The target surface is mostly greasy. Helices present Leu56, Val58, Ile59, Val60, Trp68, Tyr98, Val99 and Val102, while nearby loops add Asn73, Pro74, Ser75, Pro106 and Trp107. A binder here has to bury nonpolar side chains snugly among aromatic and branched ones, and still satisfy the polar backbone groups at the edges.

The target is an antitoxin Xre/MbcA/ParS-like toxin-binding domain-containing protein from Croceicoccus pelagius, shown here in a form that may be a single domain of it: MLSANVAIGIRQVTRNFLYSPAELTDRLDLHFNEATVLKLNKLKTRALLSSIVDDLRVIVGDRSVVNWIRASNPSFEGRSAIEVMLGDAHGVERVQRYVKAVAINPW

The binder is a nanobody, a single antibody domain that makes contact mainly through three loops, CDR1 to CDR3, with some help from its framework. The starting sequence is: DVQLVESGGGLVQPGGSLRLSCAASESISSFLSMAWYRQGPGEQRELVAVILLGGKTFYADSVKGRFTISRDNAKNMVYLLMSNLRPEDTAVYYCNRRSEPPWGQGTQVTVSS

Co-folded model of the target and the binder:
Amino acid sequence: MLSANVAIGIRQVTRNFLYSPAELTDRLDLHFNEATVLKLNKLKTRALLSSIVDDLRVIVGDRSVVNWIRASNPSFEGRSAIEVMLGDAHGVERVQRYVKAVAINPW
Amino acid sequence: DVQLVESGGGLVQPGGSLRLSCAASESISSFLSMAWYRQGPGEQRELVAVILLGGKTFYADSVKGRFTISRDNAKNMVYLLMSNLRPEDTAVYYCNRRSEPPWGQGTQVTVSS
């Protein structure tokens, strides 16, 4: 359902930059194994990770994105966001929803 | 589970100032946002101020210009500096990260002449 809005181009204004796999690897400071497990070649995964990166840049600032992704987080039962994304079915979607909720309405 | 302890409330005259503090049982450096809420007598809990991890702040119209939210990630603290207090600011004040249970006990602020 959300994909229909992206296909129509309405979401294009909010997602001006779909990052390449190489850019995602750099911006998230991914180790080789992490990039492989995340399957960065899949368009849906790239879109979700791009959303996460863009929203975090606004919320925490560019320099703190990697720190936040790797810090232990009580909202993820003490795991880091990267651990959730690597280890859980639909983990990337879970992290994306969490970050997006703050980005859309921090209120 | 994160425990939050609010303090710094009290009885103050209109026009006065107070600084509320919130101590968290876990590091707040992973919380994308922190907020102060308040609940007046017979009222629902309402959002007062928000601070994002990167430093951006947002305020309810009723307190804008009078209240300042800040956070000190190194000390694991969130603050609410309240200035030019009015009787309608009388409430129990709570800090929380996204209106998530459990809530702390709050700290009572009473503005009365």

Residues are numbered sequentially along each chain shown, not by an antibody scheme. The structures and the binding outcomes here are all computational estimates; none has been measured in a laboratory.

In the starting model, binder Leu32 in CDR1 sits among target Ile59, Trp68, Tyr98, Val99 and Val102. In CDR2, Leu52 rests on target Pro106, Leu53 on Val60, and Val50 and Phe58 on Trp107, while the backbone of Gly54 hydrogen-bonds to the backbone of Ile59. Framework residues Leu47 and Ala60 also meet Trp107, and Val2 meets Pro74. Each mutant below is compared with the parent, the best design so far; a mutant predicted to improve on it becomes the next parent.

**S30D + L32I**

The thing to know about S30D + L32I is that it is predicted to weaken the interaction with the target severely, so the parent stays. In the parent, the backbone of binder Ser30 hydrogen-bonds to target Trp68 and its side chain rests against Asn73, while Leu32 fills the nonpolar cluster around Trp68 and Tyr98. In the mutant, the model finds no placement it can trust for either residue. Putting a charge beside a largely nonpolar surface may contribute, but the two swaps are not separated.

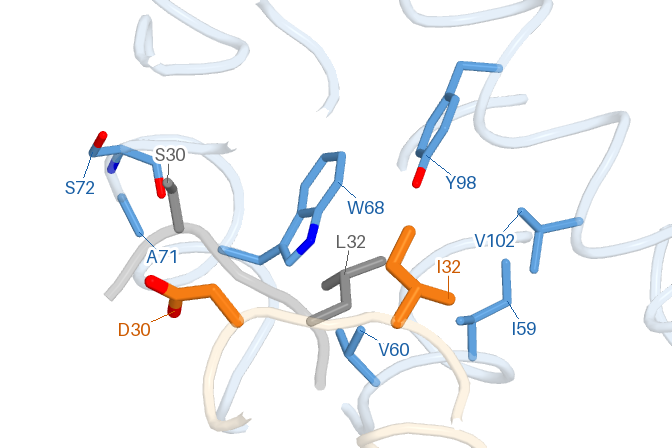
Close-up of S30D and L32I, with the old side chains in gray, the new ones in orange and target residues, including Trp68, Tyr98 and Val102, in blue. In every panel, a dashed line is a polar contact in that particular model; the text follows the consensus of the predictions, so the two can differ.

**L32F + G54M**

Under L32F + G54M, the interface with the target is predicted to become far weaker, and the parent is kept. Binder Leu32 again starts in the pocket lined by target Ile59, Trp68, Tyr98, Val99 and Val102, and Gly54 starts with its backbone pairing to that of Ile59. Neither new residue is placed reliably. Both side chains are larger than those they replace, so crowding is a plausible cause, though the pair cannot show which swap matters more.

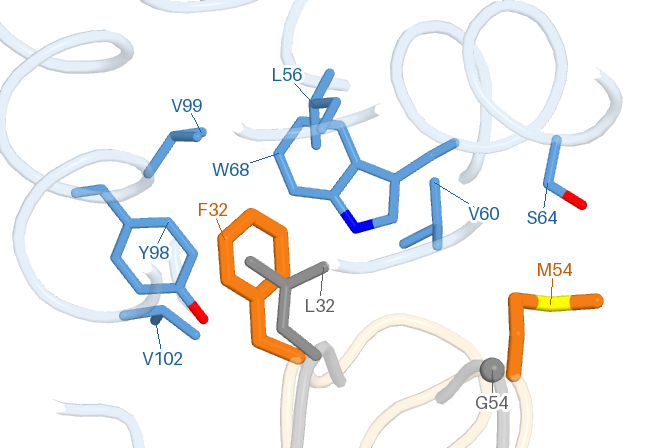
Close-up of L32F and G54M beside target Leu56, Val60, Trp68, Tyr98 and Val102.

**L52Y + R97Q**

When L52Y + R97Q is applied, predicted contact with the target should weaken drastically; the parent does not change. Binder Leu52, in CDR2, sits against target Pro106, and Arg97, in CDR3, only grazes Pro74 and Ser75. The mutant's model is too uncertain to assign contacts to Tyr52 or Gln97. Tyrosine brings both bulk and a polar hydroxyl to a nonpolar spot, which may be costly, but the loss belongs to the pair.

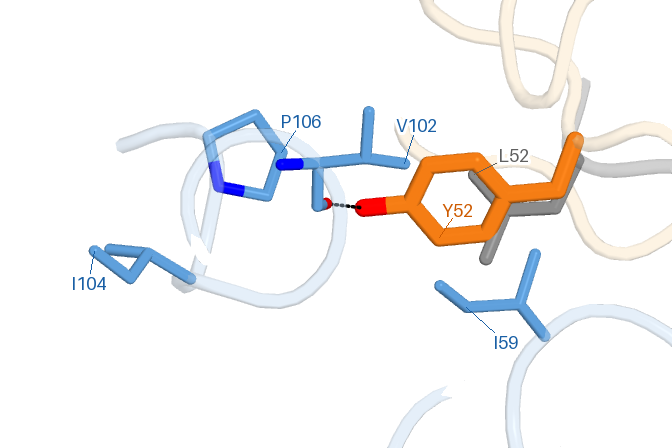
Close-up of L52Y near target Ile59, Val102, Ile104 and Pro106.

**G54V**

The likely effect of G54V is that binding gets stronger, by a plain predicted margin, and Val54 is carried forward. The backbone of binder Gly54 hydrogen-bonds to the backbone of target Ile59, and that bond survives the swap. What is new is a side chain, which lies against Ile59 and Val60. The probable reason is simple: valine adds nonpolar contact where glycine has none to offer.

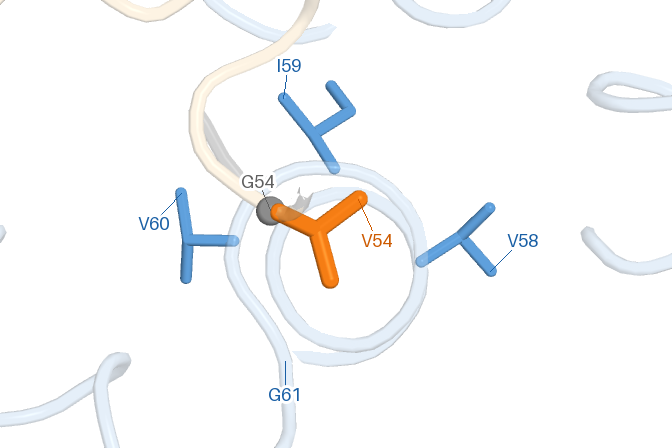
Close-up of G54V with target Val58, Ile59, Val60 and Gly61.

**S30V**

Entry note: the S30V variant of this binder is predicted to bind the target more tightly than the parent, and Val30 is carried forward. Before and after the swap, the backbone of binder residue 30 hydrogen-bonds to target Trp68 and the side chain touches Asn73. The contact list is therefore the same and does not explain the gain. One possibility is that a nonpolar side chain is easier to bury at this edge than serine's hydroxyl.

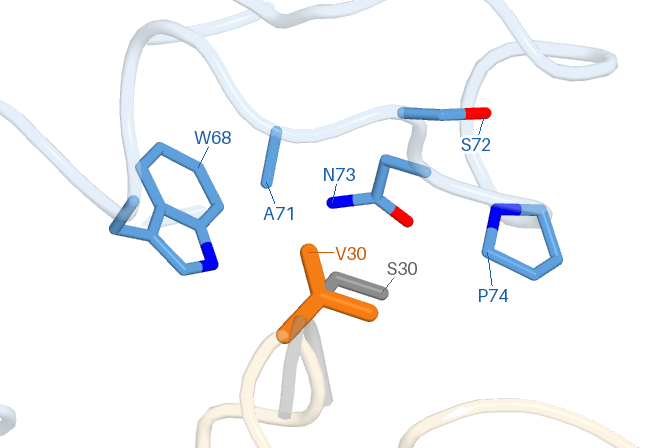
Close-up of S30V with target Trp68, Ala71, Ser72, Asn73 and Pro74.

**L52V**

The thing to know about L52V is that it is predicted to weaken the interaction with the target by a large margin; the parent stays. In this parent, binder Leu52 makes only marginal contact with target Ile10, Ile59, Val102 and Pro106. Val52 keeps slight touches to Ile59 and Val102 alone, while neighbouring Val50 picks up Pro106. Valine is shorter and probably fills the space less well, though such light contacts do not fully account for so large a loss.

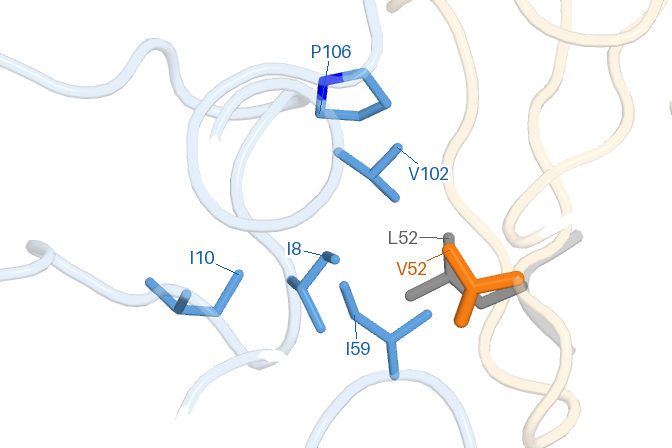
Close-up of L52V among target Ile8, Ile10, Ile59, Val102 and Pro106.

**R98D**

Under R98D, the interface with the target is predicted to become weaker, and the swap is dropped. The side chain of binder Arg98, in CDR3, hydrogen-bonds to the backbone of target Ala101, Asn105 and Pro106 and lies against Val102. Asp98 turns instead to Tyr98 of the target, with one hydrogen bond and some packing. Arg97 gains a hydrogen bond to Ser75, but Phe58 loses Pro106. The shorter, negatively charged side chain probably cannot replace arginine's set of backbone bonds.

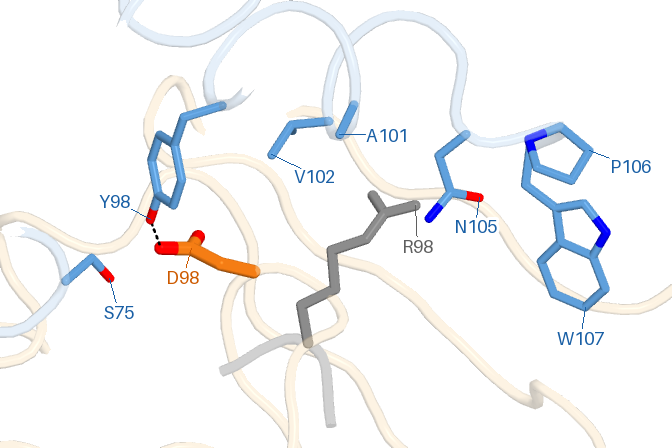
Close-up of R98D with target Ser75, Tyr98, Ala101, Val102, Asn105, Pro106 and Trp107.

**S29R**

When S29R is applied, contact with the target should persist essentially unchanged, according to the prediction, and the parent is retained. Binder Ser29, in CDR1, has no lasting contact with the target. Arg29 does little more than brush Trp68. A long, charged side chain that finds no firm partner would be expected to add little.

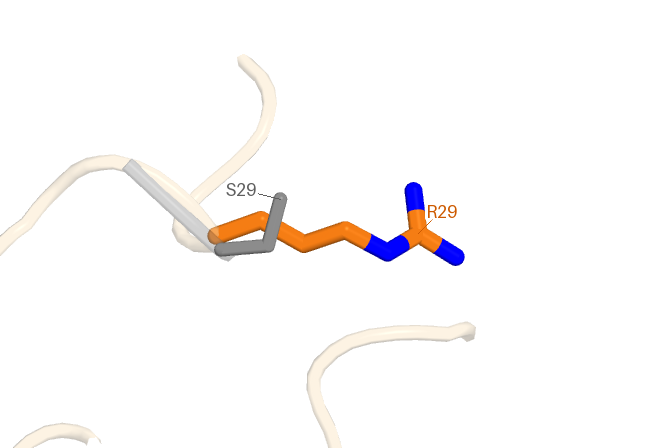
Close-up of S29R, with no target residue close enough to be drawn.

**R98Y**

The likely effect of R98Y is that binding gets weaker, on the model's estimate, and Arg98 remains in the parent. Tyr98 of the binder still lies against target Val102 but makes none of arginine's hydrogen bonds to the backbone of Ala101, Asn105 and Pro106. Elsewhere, Leu32 gains Leu56, while Val50 loses Trp107 and Phe58 loses Pro106. Loss of the hydrogen bonds is the likeliest reason, and it fits the aspartate swap at this position too.

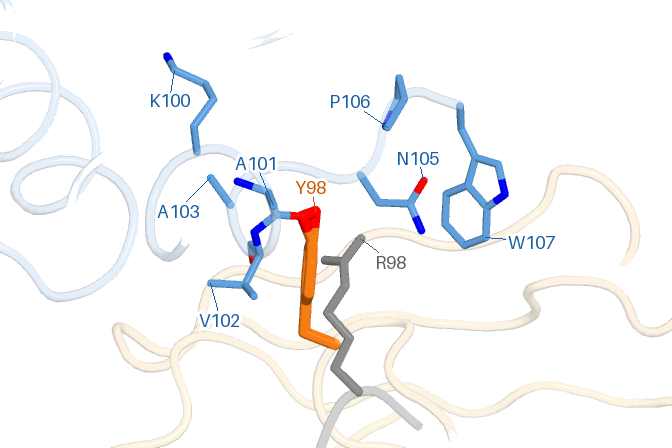
Close-up of R98Y with target Lys100, Ala101, Val102, Ala103, Asn105, Pro106 and Trp107.

**S33R + F58I**

Entry note: the S33R + F58I variant of this binder is predicted to bind the target more tightly than the parent, and both swaps are carried forward. Binder Ser33, in CDR1, has no steady partner, whereas the side chain of Arg33 hydrogen-bonds to the backbone of target Pro106. Phe58 touches Val6, Ile10, Pro106 and Trp107; Ile58 keeps only the last two. Arg97 gains a hydrogen bond to Ser75, and Arg98 lets go of Val102. The new polar contacts may drive the gain, but the swaps are not tested apart.

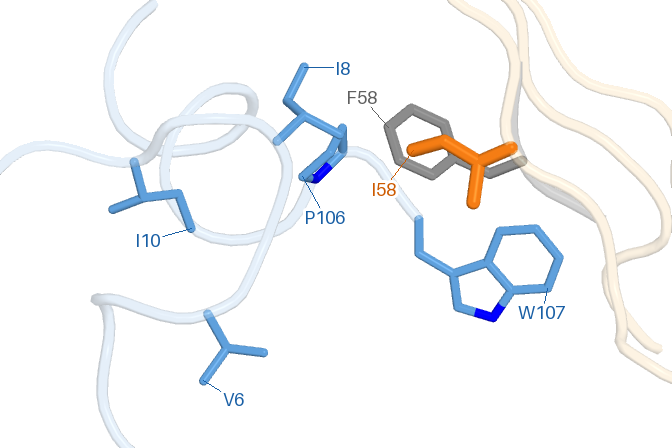
Close-up of F58I with target Val6, Ile8, Ile10, Pro106 and Trp107.

**L32A + R33Q**

The thing to know about L32A + R33Q is that it is predicted to weaken the interaction with the target severely, leaving the parent in place. Binder Leu32 gives up its place among target Ile59, Trp68, Tyr98, Val99 and Val102, and Arg33 its hydrogen bond to the backbone of Pro106. The model offers no dependable position for the replacements. Alanine is probably too small to fill the space leucine occupies, but the share due to each swap is unknown.

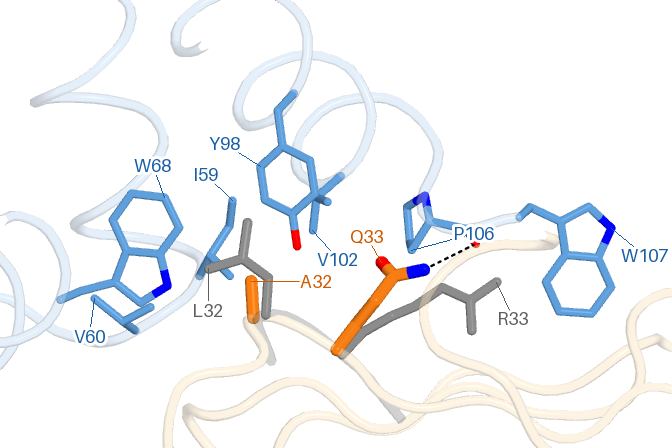
Close-up of L32A and R33Q with target Ile59, Val60, Trp68, Tyr98, Val102, Pro106 and Trp107.

**V50A + L52F**

Under V50A + L52F, the interface with the target is predicted to become far weaker, and neither swap is kept. Binder Val50 rests on target Trp107; Ala50 has no lasting contact. Residue 52 moves from Pro106 to Ile10 and Val102 as leucine becomes phenylalanine. Leu32 gains Leu56, but Ile58 loses Pro106. Less nonpolar surface at 50 and more bulk at 52 may both hurt, and this mutant cannot divide the blame.

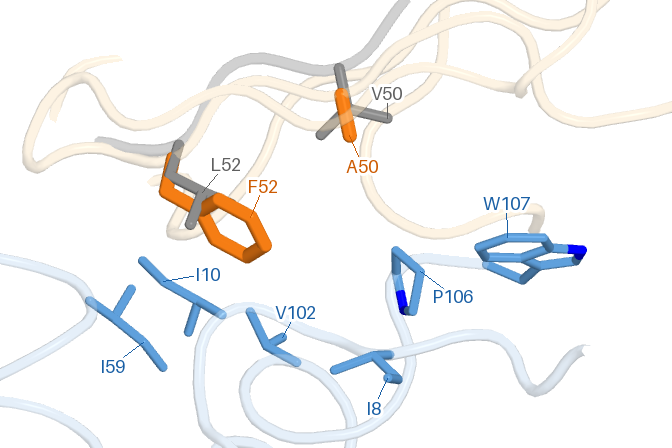
Close-up of V50A and L52F with target Ile8, Ile10, Ile59, Val102, Pro106 and Trp107.

**V30S**

When V30S is applied, contact with the target should weaken, the model predicts, so Val30 stays. This swap restores the original serine in the current parent. As before, the backbone hydrogen bond to target Trp68 and the contact with Asn73 appear with either residue, so the contacts do not explain the difference. The result does agree with the earlier S30V comparison, and again suggests that a nonpolar side chain is favored over serine here.

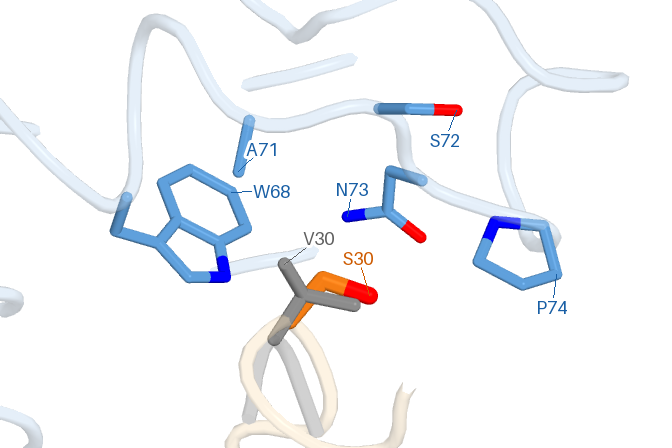
Close-up of V30S with target Trp68, Ala71, Ser72, Asn73 and Pro74.

**V30T + L52F**

The likely effect of V30T + L52F is that binding gets much weaker, as modelled, and the parent is unchanged. Binder Thr30 keeps the backbone hydrogen bond to target Trp68 and touches both Trp68 and Asn73. Phe52 keeps Pro106 and adds Val102. No contact is lost at either position, so the contacts do not explain the drop; strain from fitting the larger phenylalanine is one possibility.

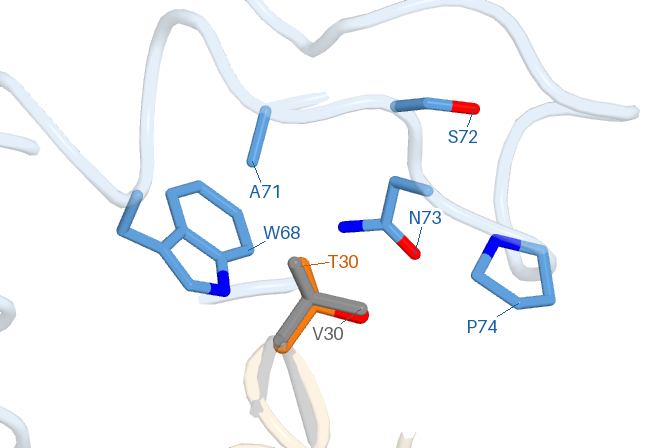
Close-up of V30T with target Trp68, Ala71, Ser72, Asn73 and Pro74.

**L52R**

Entry note: the L52R variant of this binder is predicted to bind the target far less tightly than the parent, which is kept. Binder Leu52 sits against target Pro106, with Ile59 and Val102 nearby. For Arg52, the prediction gives no position firm enough to interpret. As the only swap made, it carries the whole loss, and the likely reason is the cost of burying a long, charged side chain in nonpolar surroundings.

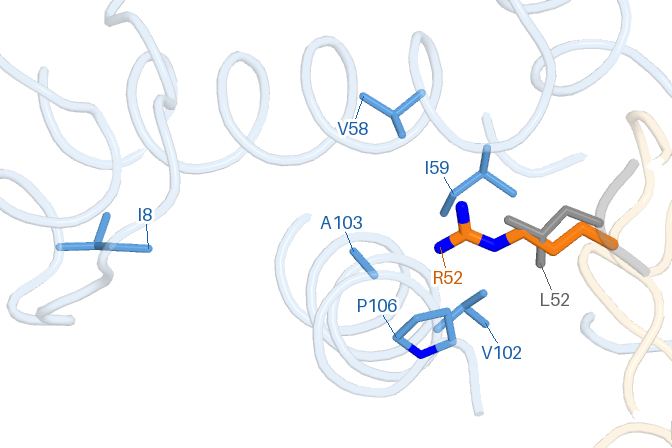
Close-up of L52R with target Ile8, Val58, Ile59, Val102, Ala103 and Pro106.

**V30T + R98K**

The thing to know about V30T + R98K is that it is predicted to leave the interaction with the target about as it was, so the parent is retained. Binder Thr30 keeps the backbone hydrogen bond to target Trp68 and touches Trp68 and Asn73. Arg98 in this parent only skims Ser75 and Tyr98, and Lys98 has no stable contact. With so little at stake at 98, a conservative change of one positive side chain for another would be expected to matter little.

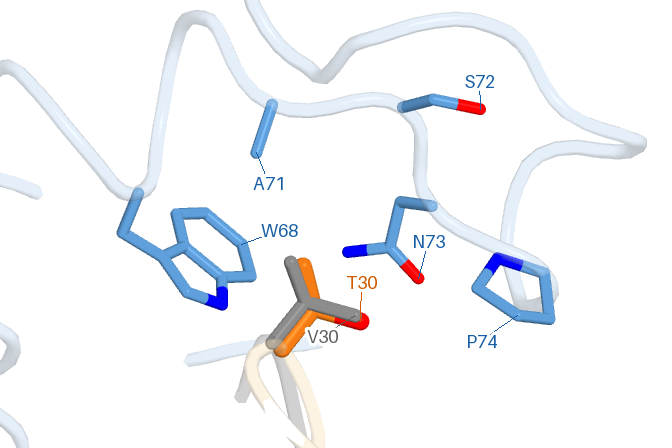
Close-up of V30T with target Trp68, Ala71, Ser72, Asn73 and Pro74.

**The final design**

The best design overall carries S30V, S33R, G54V and F58I, and is predicted to bind far more strongly than the start, with a confidently modelled interface. Its sequence is: DVQLVESGGGLVQPGGSLRLSCAASESISVFLRMAWYRQGPGEQRELVAVILLVGKTIYADSVKGRFTISRDNAKNMVYLLMSNLRPEDTAVYYCNRRSEPPWGQGTQVTVSS

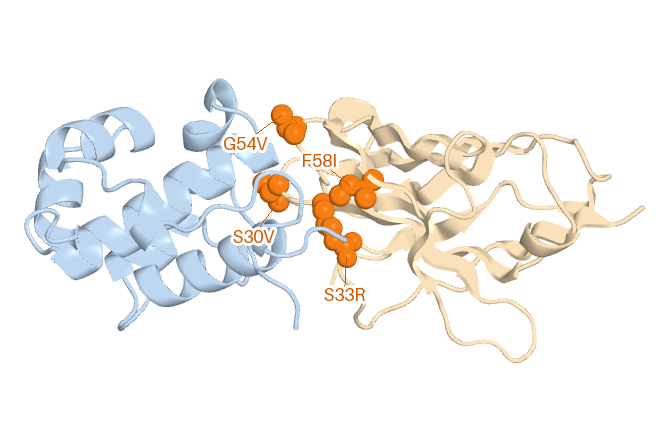
The whole final complex, with the target in pale blue, the binder in pale orange and the side chains that differ from the start as orange spheres.

**What this target wants from a binder**

The predictions favor a nonpolar core with a few well-placed polar contacts around it. At binder position 52, leucine is the clear preference: valine and arginine each cause a large predicted loss alone, and mutants with tyrosine or phenylalanine there also fare badly. Leucine at 32 looks equally important beside target Trp68 and Tyr98, but isoleucine, phenylalanine and alanine were all tried alongside other swaps, so that lesson is less certain.

At 54, valine is favored because it adds contact with target Ile59 and Val60 while the backbone bond stays; methionine appears only in a failed pair. At 30, valine is favored over serine in both directions, and threonine seems tolerable in one pair. Valine at 50 and isoleucine at 58 both meet Trp107, though neither has been tested alone.

For polar contacts, arginine at 33 can reach the backbone of Pro106, and its gain is shared with F58I. Arginine at 98 matters when it bonds to the target backbone, and much less once that contact is gone. The predictions advise against charge or altered size at 52, against disturbing Leu32, and against expecting much from a long side chain, such as Arg29, that finds no firm partner.